# A nanobody interface on glutamate racemase

The target is a glutamate racemase from the Patescibacteria group: MVKEILKNISNRQIIYFGDTARLPYGTKGVDFVKKYSEKITQWLLDRGVKIIIIACHTSSALSGDYLKKQFQNVPIFDMITPTAEKISAFGFGRIGIIGTPGTIKSKAWENHLLKLNPRLEIYSLACPLLVPLVEQGWVDKKATKEIVKEYLSCFKDKKIEGLVLACTHYPMLEKVIKKVVGKKVKIINPAEILAKEVGKFLKENLEADYLPSSAKVTDGFQGNGYQIFFSDEPYNFKKISRMCFNKKIKPTILDPF

The starting nanobody (VHH) is: EVQLAESGGGLVEPGGSLRLSCAASGRTFKIKFMGWGRQAPGKQRELVATILSNGTTLYVDSVKGRFTISRDNAKNTVYLQMNSLKPEDTAVYYCNAFGQGDIENAEESWGQGTQVTVSS

Folding the sequences together gives this model.
Amino acid sequence: MVKEILKNISNRQIIYFGDTARLPYGTKGVDFVKKYSEKITQWLLDRGVKIIIIACHTSSALSGDYLKKQFQNVPIFDMITPTAEKISAFGFGRIGIIGTPGTIKSKAWENHLLKLNPRLEIYSLACPLLVPLVEQGWVDKKATKEIVKEYLSCFKDKKIEGLVLACTHYPMLEKVIKKVVGKKVKIINPAEILAKEVGKFLKENLEADYLPSSAKVTDGFQGNGYQIFFSDEPYNFKKISRMCFNKKIKPTILDPF
Amino acid sequence: EVQLAESGGGLVEPGGSLRLSCAASGRTFKIKFMGWGRQAPGKQRELVATILSNGTTLYVDSVKGRFTISRDNAKNTVYLQMNSLKPEDTAVYYCNAFGQGDIENAEESWGQGTQVTVSS
């Protein structure tokens, strides 16, 4: 997610907070996700950020609308809204959605999409085994390909025009997913769409272009305007740093909650 | 609904063996994958092993060669044979089952867990 944002942001200052002390969010209840998403949002605002980006599908699904209601004076971007608007603009009639159980059960995608196009046919499927497979690095294993094929077989006869990858892990399986659903199905990555929408918003708003999203205090190593916080020591720090920022960055461990 | 009942946990010395069982009941015709996860205190739940309906197996590297997952389709039961147990294998072991549901159904089921303790 952050890699896609960095491609679309012209040297803006970024504060990132990862709530590693309370992971995983995908298995937590709605009240828990809302509670900590609100605490994180307020913590970021207290540090002078000018916009909020919810870089998690589960948090977007369970708390995105809630946060926008609670913090009406700040632009809040989530993983769902920009993609729902783009799907509506493309005029798709039939789409698939794959995500975590929490995301799918929330109906957040259906609610956003049907509000914009009540005639849209939506086929949603929870694929809980895909996250563990990606986290183990098994994207190319034969067994992984068989599992993806088994999950996605239900879309074969639905003639879907697009497939939404409603989990930050699923784009790493895109090659296998595309082979299973066919080349005619447009693979939709909400992270890419969100990053472009944020970049467009910042370019069109001259105040946002000249007012950094935060006053960044570098840790003295990078000097590039990134501040990275985790609420607990991340197990795979090098992997998280490279995956999120595509470079080596020195985080601060701070649990403000 | 699919209900999962684990059994076979216990206390064992290093190098010992245990065999976990997980019986599935209810709407078992929808089950496509069965497997085992584990969670040590203060750690995240991790995948241990998965078996597909066609018999294909997948193991995490830390247990490969020591653990064997198998399935008895007649009994709707999955087994985890755990050999050469180490103290780091101490965890609550959870059975899981994933069905090919209709679109709109999240067909993920987990058992209540069985404790495995390998003495140090």

The site centres on a helical face of the target, where I147, Y151 and C154 lie beside the acidic E146 and E150, with P128 and L129 nearby. W138 borders one side and a strand, Y123 to L125, the other. At the outset, the binder's K32 forms a salt bridge with target E150, F33 covers the middle of the site, CDR2 lies along A143 to I147, and CDR3 reaches P128 and the strand. Numbering is sequential along each chain, not by an antibody scheme.

All structures and binding changes here are computed by a model, not measured. Each mutant is made from and compared with the template, the best design so far. Edits are always in the binder, and the residues they contact belong to the target.

## CDR1 and CDR3 over the helical face

The first mutant, F33I with E104M, is predicted to leave binding about unchanged and is not kept. In CDR1, F33 rests against L129, I147, E150 and Y151, while the smaller isoleucine retains only L129 and E150. Position 104, in CDR3, merely grazes the target as either residue.

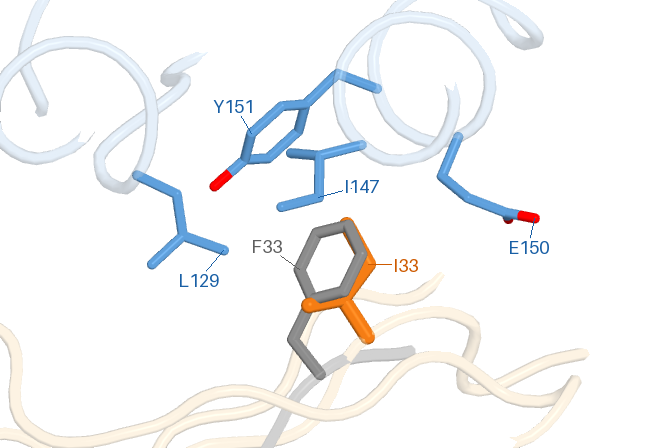
F33I beside target L129, I147, E150 and Y151, with the old side chain gray, the new one orange and target residues blue. These views use one predicted model apiece and draw its polar contacts as dashes; the text follows the consensus of the predictions, so the two can differ.

Q100A, in CDR3, is predicted to improve binding and becomes the template. Glutamine only brushes C154, whereas alanine sits against Y151. The pose shifts: the backbone of binder L47 hydrogen-bonds to Q136, binder L58 reaches K141, and binder I103 leaves F155. Removing a long polar side chain may let the binder settle more comfortably.

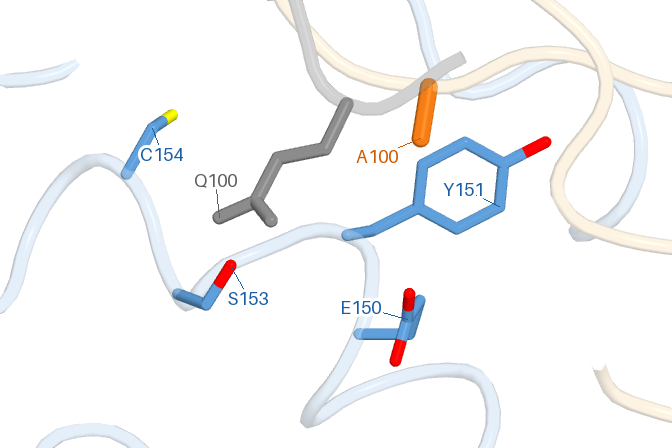
Q100A near target E150, Y151, S153 and C154.

Combining K32R with F33I is expected to give a stronger binder, and both edits are carried forward. Arginine keeps the E150 salt bridge and adds a hydrogen bond to S153, as its broad guanidinium group is well suited to do. I33 gives up I147. The pose moves again, bringing binder F98 against L125, Y151 and C154, while L47 and L58 lose their recent gains. This mutant alone cannot divide the credit between its edits.

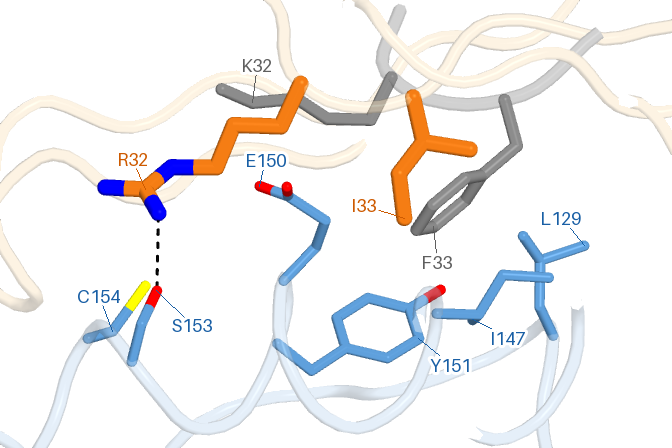
K32R and F33I with target L129, I147, E150, Y151 and S153.

## CDR2 and the margins of the site

N54H with E108Q is predicted to impair binding, so the template stands. In CDR2, histidine turns a glancing contact with E146 into a hydrogen bond, and in CDR3, glutamine lies against P128 as glutamate does. Binder E104 loses a salt bridge with K158, but other contacts are gained, and the cause of the decline is unclear.

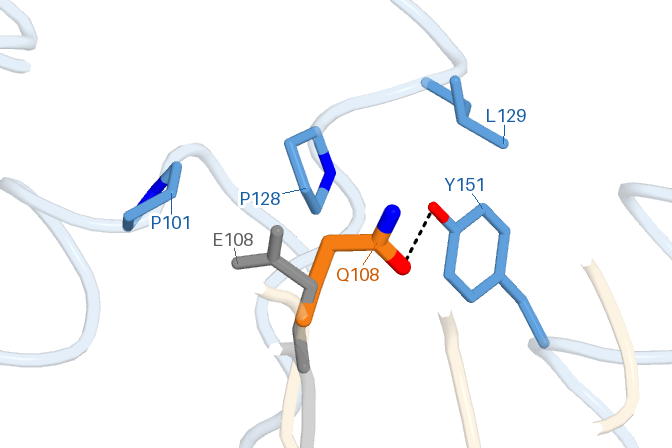
E108Q near target P101, P128, L129 and Y151.

The mutant carrying R32Y and L52Y is expected to be a much weaker binder and is set aside. The model cannot place it reliably, so its contacts are unknown. In the template, R32 bonds to E150 and S153, and L52 lies against E146 and E150. Losing the positive charge or crowding the helix with rings could each be responsible.

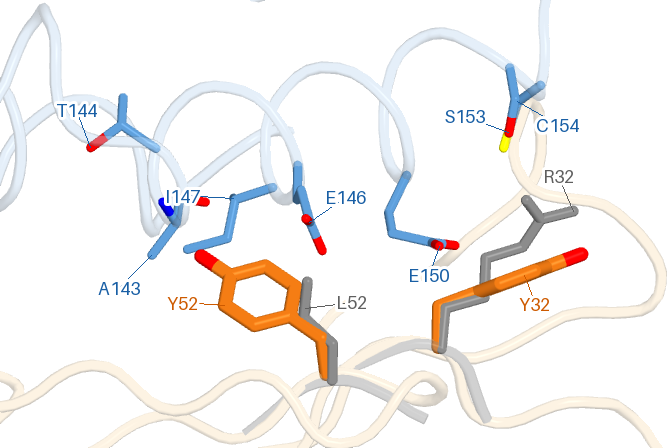
R32Y and L52Y laid onto the earlier design's pose, near target E146, I147, E150 and S153.

T56V together with E108F is predicted to be helpful, and this mutant becomes the template. Valine, shaped like threonine but lacking its hydroxyl, keeps A143 and adds E146. Phenylalanine extends the contact at position 108 from P128 to L129, while binder I33 lets go of Y151. A ring plausibly suits that nonpolar patch better than a carboxylate, although neither edit is tested alone.

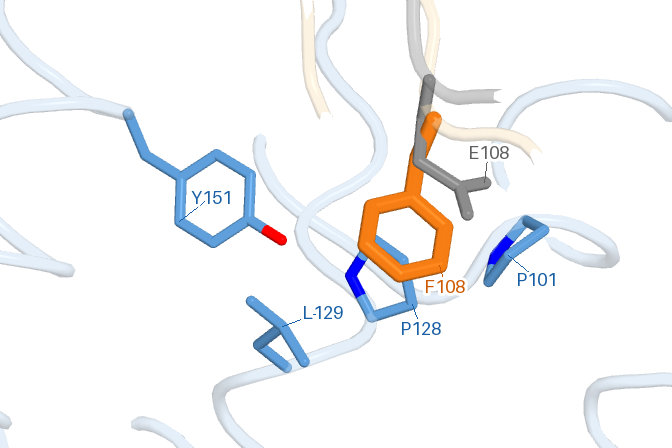
E108F with target P101, P128, L129 and Y151.

R32Y paired with E104S is predicted to impair binding severely, and neither edit is kept. Tyrosine scarcely reaches E150, replacing neither the salt bridge nor the hydrogen bond to S153. Serine loses the K158 salt bridge and finds no lasting partner, and binder F98 comes away from C154. Both mutants containing Y32 fare badly, which casts suspicion on that edit.

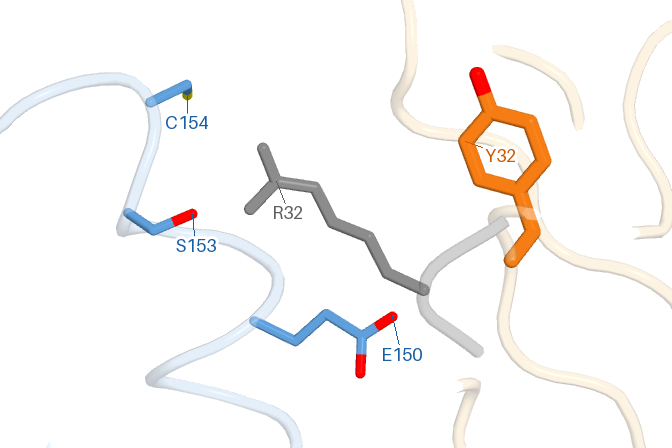
R32Y beside target E150, S153 and C154.

## The patch around Y151

I33P with F98D is predicted to be very harmful and is dropped. No dependable pose emerges. In the template, I33 touches L129, I147 and E150, and F98 covers L125, Y151 and C154. Proline may distort CDR1, and aspartate would bring a charge to a largely nonpolar patch, but these effects cannot be separated.

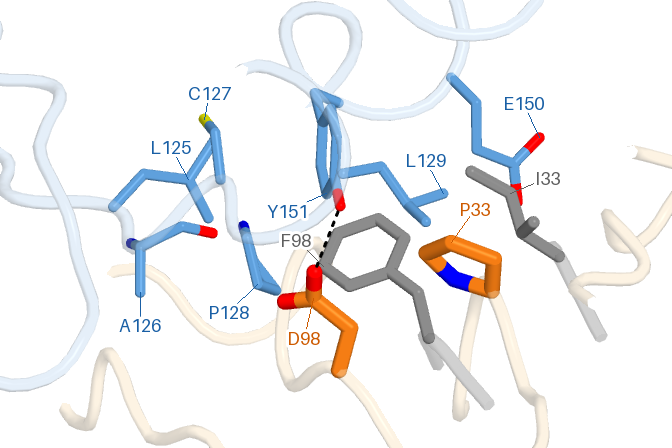
I33P and F98D near target L125, L129, E150 and Y151.

F98L on its own is expected to make a far weaker binder, leaving the template in place. Leucine holds Y151 but loses L125 and C154. Elsewhere, binder K64 moves away from the like-charged K141, with no evident rescue. Hydrophobicity alone therefore seems insufficient at position 98, where the patch may need the reach and flat face of a ring.

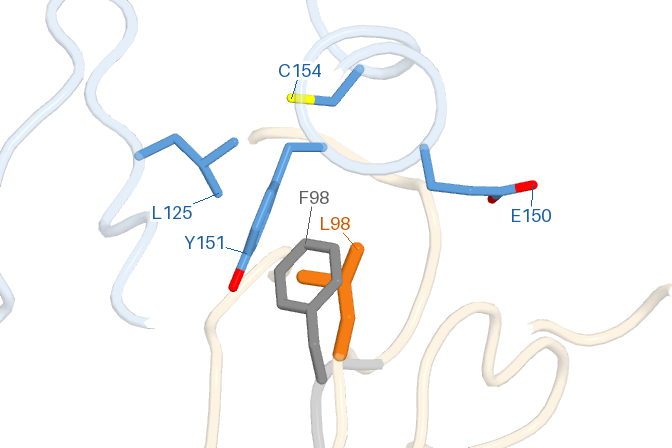
F98L with target L125, Y151 and C154.

For T57S with A100Q, the prediction is impaired binding, and the template is retained. Position 57, in CDR2, only skims A143 either way. The restored glutamine presses against C154, while binder F98 loses that residue and binder E104 loses K158. Together with the earlier Q100A result, this suggests that glutamine crowds its neighbours and that a small residue fits better.

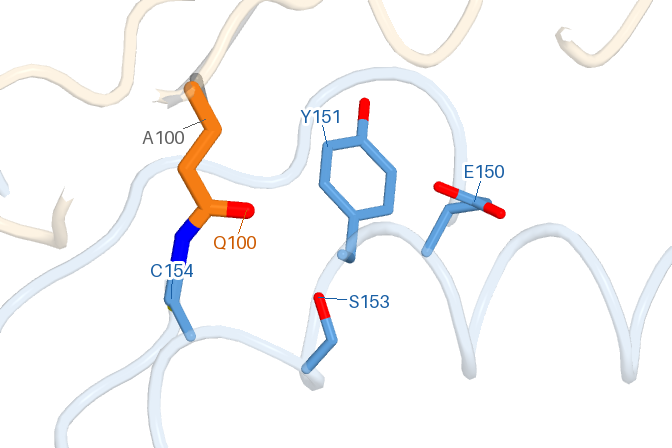
A100Q near target E150, Y151, S153 and C154.

## Loop contacts from E146 to K158

L52K combined with N54S is predicted to be strongly harmful and is not adopted. Lysine trades the leucine's contact with I147 for salt bridges to E146 and E150, and serine loses a faint contact with E146. Binder T50 and L58 gain nonpolar contacts, but R32 loses its own bridge to E150. The lysine may be competing with the arginine, so charge that looks complementary need not help.

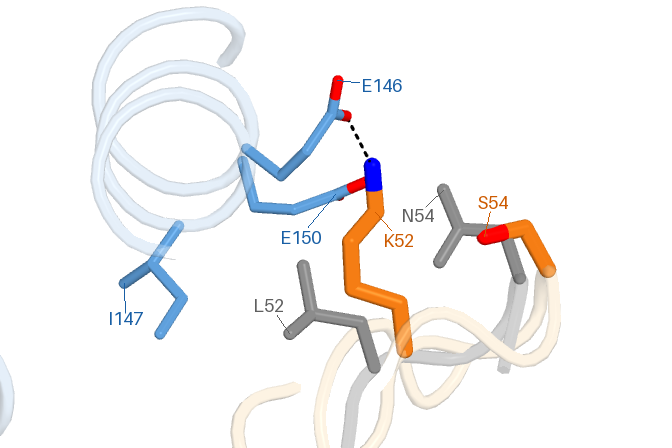
L52K and N54S beside target E146, I147 and E150.

I103V, in CDR3, is predicted to be harmless but no improvement, so isoleucine stays. Valine keeps Y123, C154 and F155 and gives up S124 and L125. It gains K158 and a backbone-to-backbone hydrogen bond with C154, while binder E104 settles against Y123 and K158. These exchanges appear to balance.

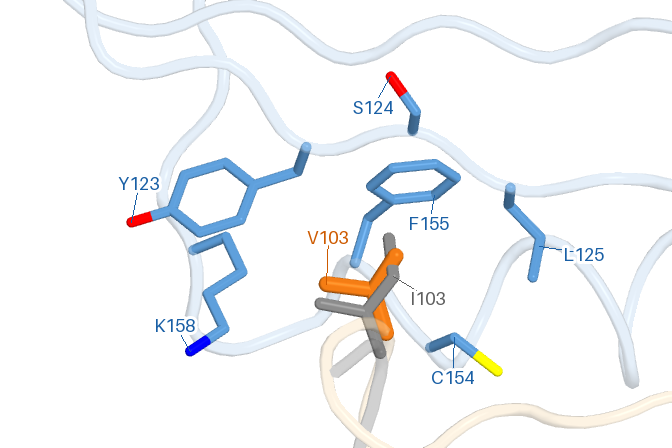
I103V among target Y123, S124, L125, C154, F155 and K158.

The reversion I33F is expected to bind about as well as the template and is not kept. Phenylalanine keeps the isoleucine's contacts with L129, I147 and E150 and adds Y151. Since either hydrophobic residue serves, K32R probably accounts for the gain when the two CDR1 edits came together, although the background has since changed.

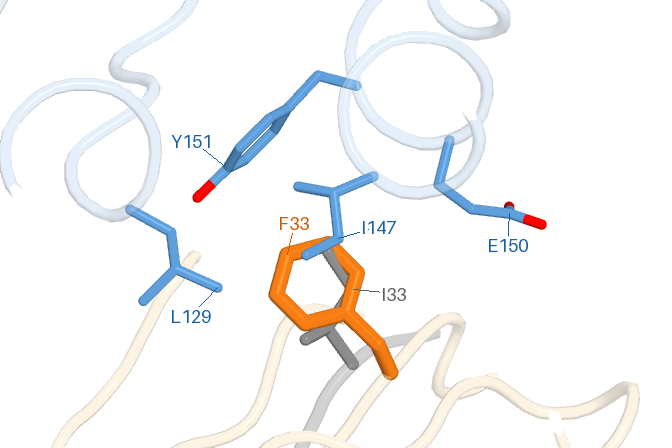
I33F with target L129, I147, E150 and Y151.

L52M with F98Q is predicted to impair binding greatly, and the template stands. Methionine preserves the leucine's contacts with E146, I147 and E150. Glutamine stays against Y151 and hydrogen-bonds to it and to the A126 backbone, but abandons L125 and C154. In light of F98L, the missing ring is the likelier cause, with polar bonds apparently a poor substitute.

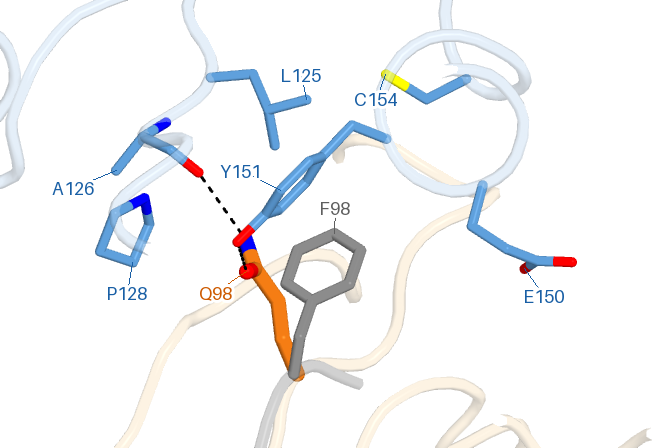
F98Q near target L125, A126, Y151 and C154.

E104S alone is predicted to have little effect on binding and is not carried forward. The K158 salt bridge disappears, and serine makes no stable contact in its place. The bridge thus seems dispensable, perhaps because it lies at the rim of the site. This points to R32Y as the damaging partner of E104S earlier, and makes the lost bridge an unlikely explanation for other declines.

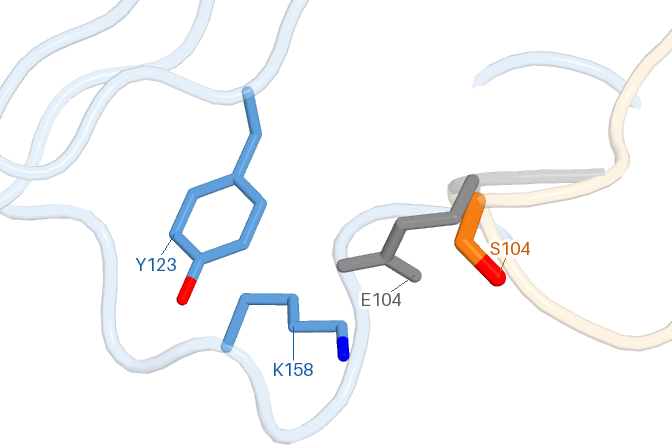
E104S near target Y123 and K158.

F98Y is predicted to be harmless, without displacing the template. Tyrosine keeps L125 and Y151 but loses C154. Set beside leucine, it suggests that an aromatic ring spanning L125 and Y151 matters more than the C154 contact.

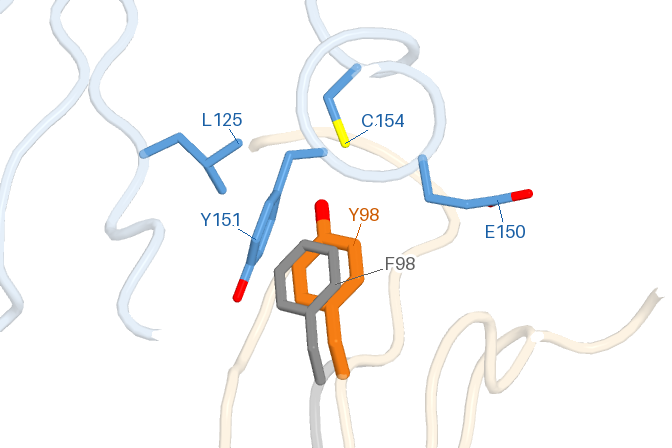
F98Y with target L125, Y151 and C154.

## The resulting complex

The best design carries K32R, F33I, T56V, Q100A and E108F. It is expected to be a much stronger binder than the starting nanobody, although its modelled interface is only moderately confident.

Its sequence is: EVQLAESGGGLVEPGGSLRLSCAASGRTFKIRIMGWGRQAPGKQRELVATILSNGVTLYVDSVKGRFTISRDNAKNTVYLQMNSLKPEDTAVYYCNAFGAGDIENAEFSWGQGTQVTVSS

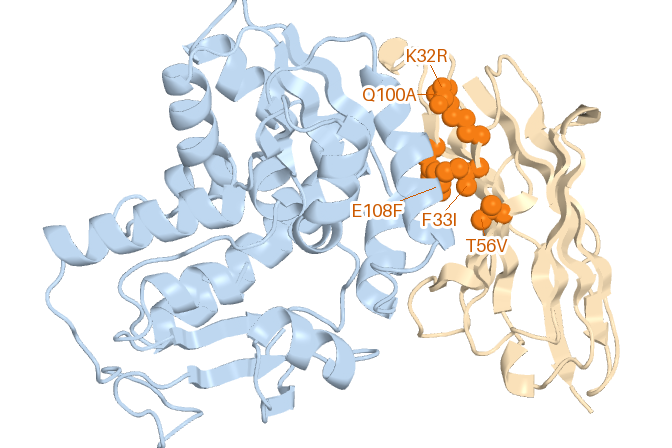
The whole final complex, with the target pale blue, the binder pale orange and side chains that differ from the start as orange spheres.

## What the target wants

The predictions favor an interface built on binder positions 32 and 98: an arginine engaging target E150 and S153, and an aromatic ring, phenylalanine or tyrosine, across L125 and Y151. A small residue such as alanine is preferred at position 100. Valine at 56 and phenylalanine at 108 are favored as a pair, covering A143 and E146 on one side and P128 and L129 on the other.

Supporting positions are more forgiving. Isoleucine or phenylalanine suits 33, isoleucine or valine suits 103, and 104 need not be acidic. Leucine remains the safest choice at 52, against I147, although every replacement there comes with a second edit.

The predictions disfavor tyrosine at 32, the non-aromatic residues tried at 98, glutamine at 100, and probably a lysine at 52 that competes for E150. On this surface, a new hydrogen bond or salt bridge is not expected to compensate for disturbing the arginine or the ring.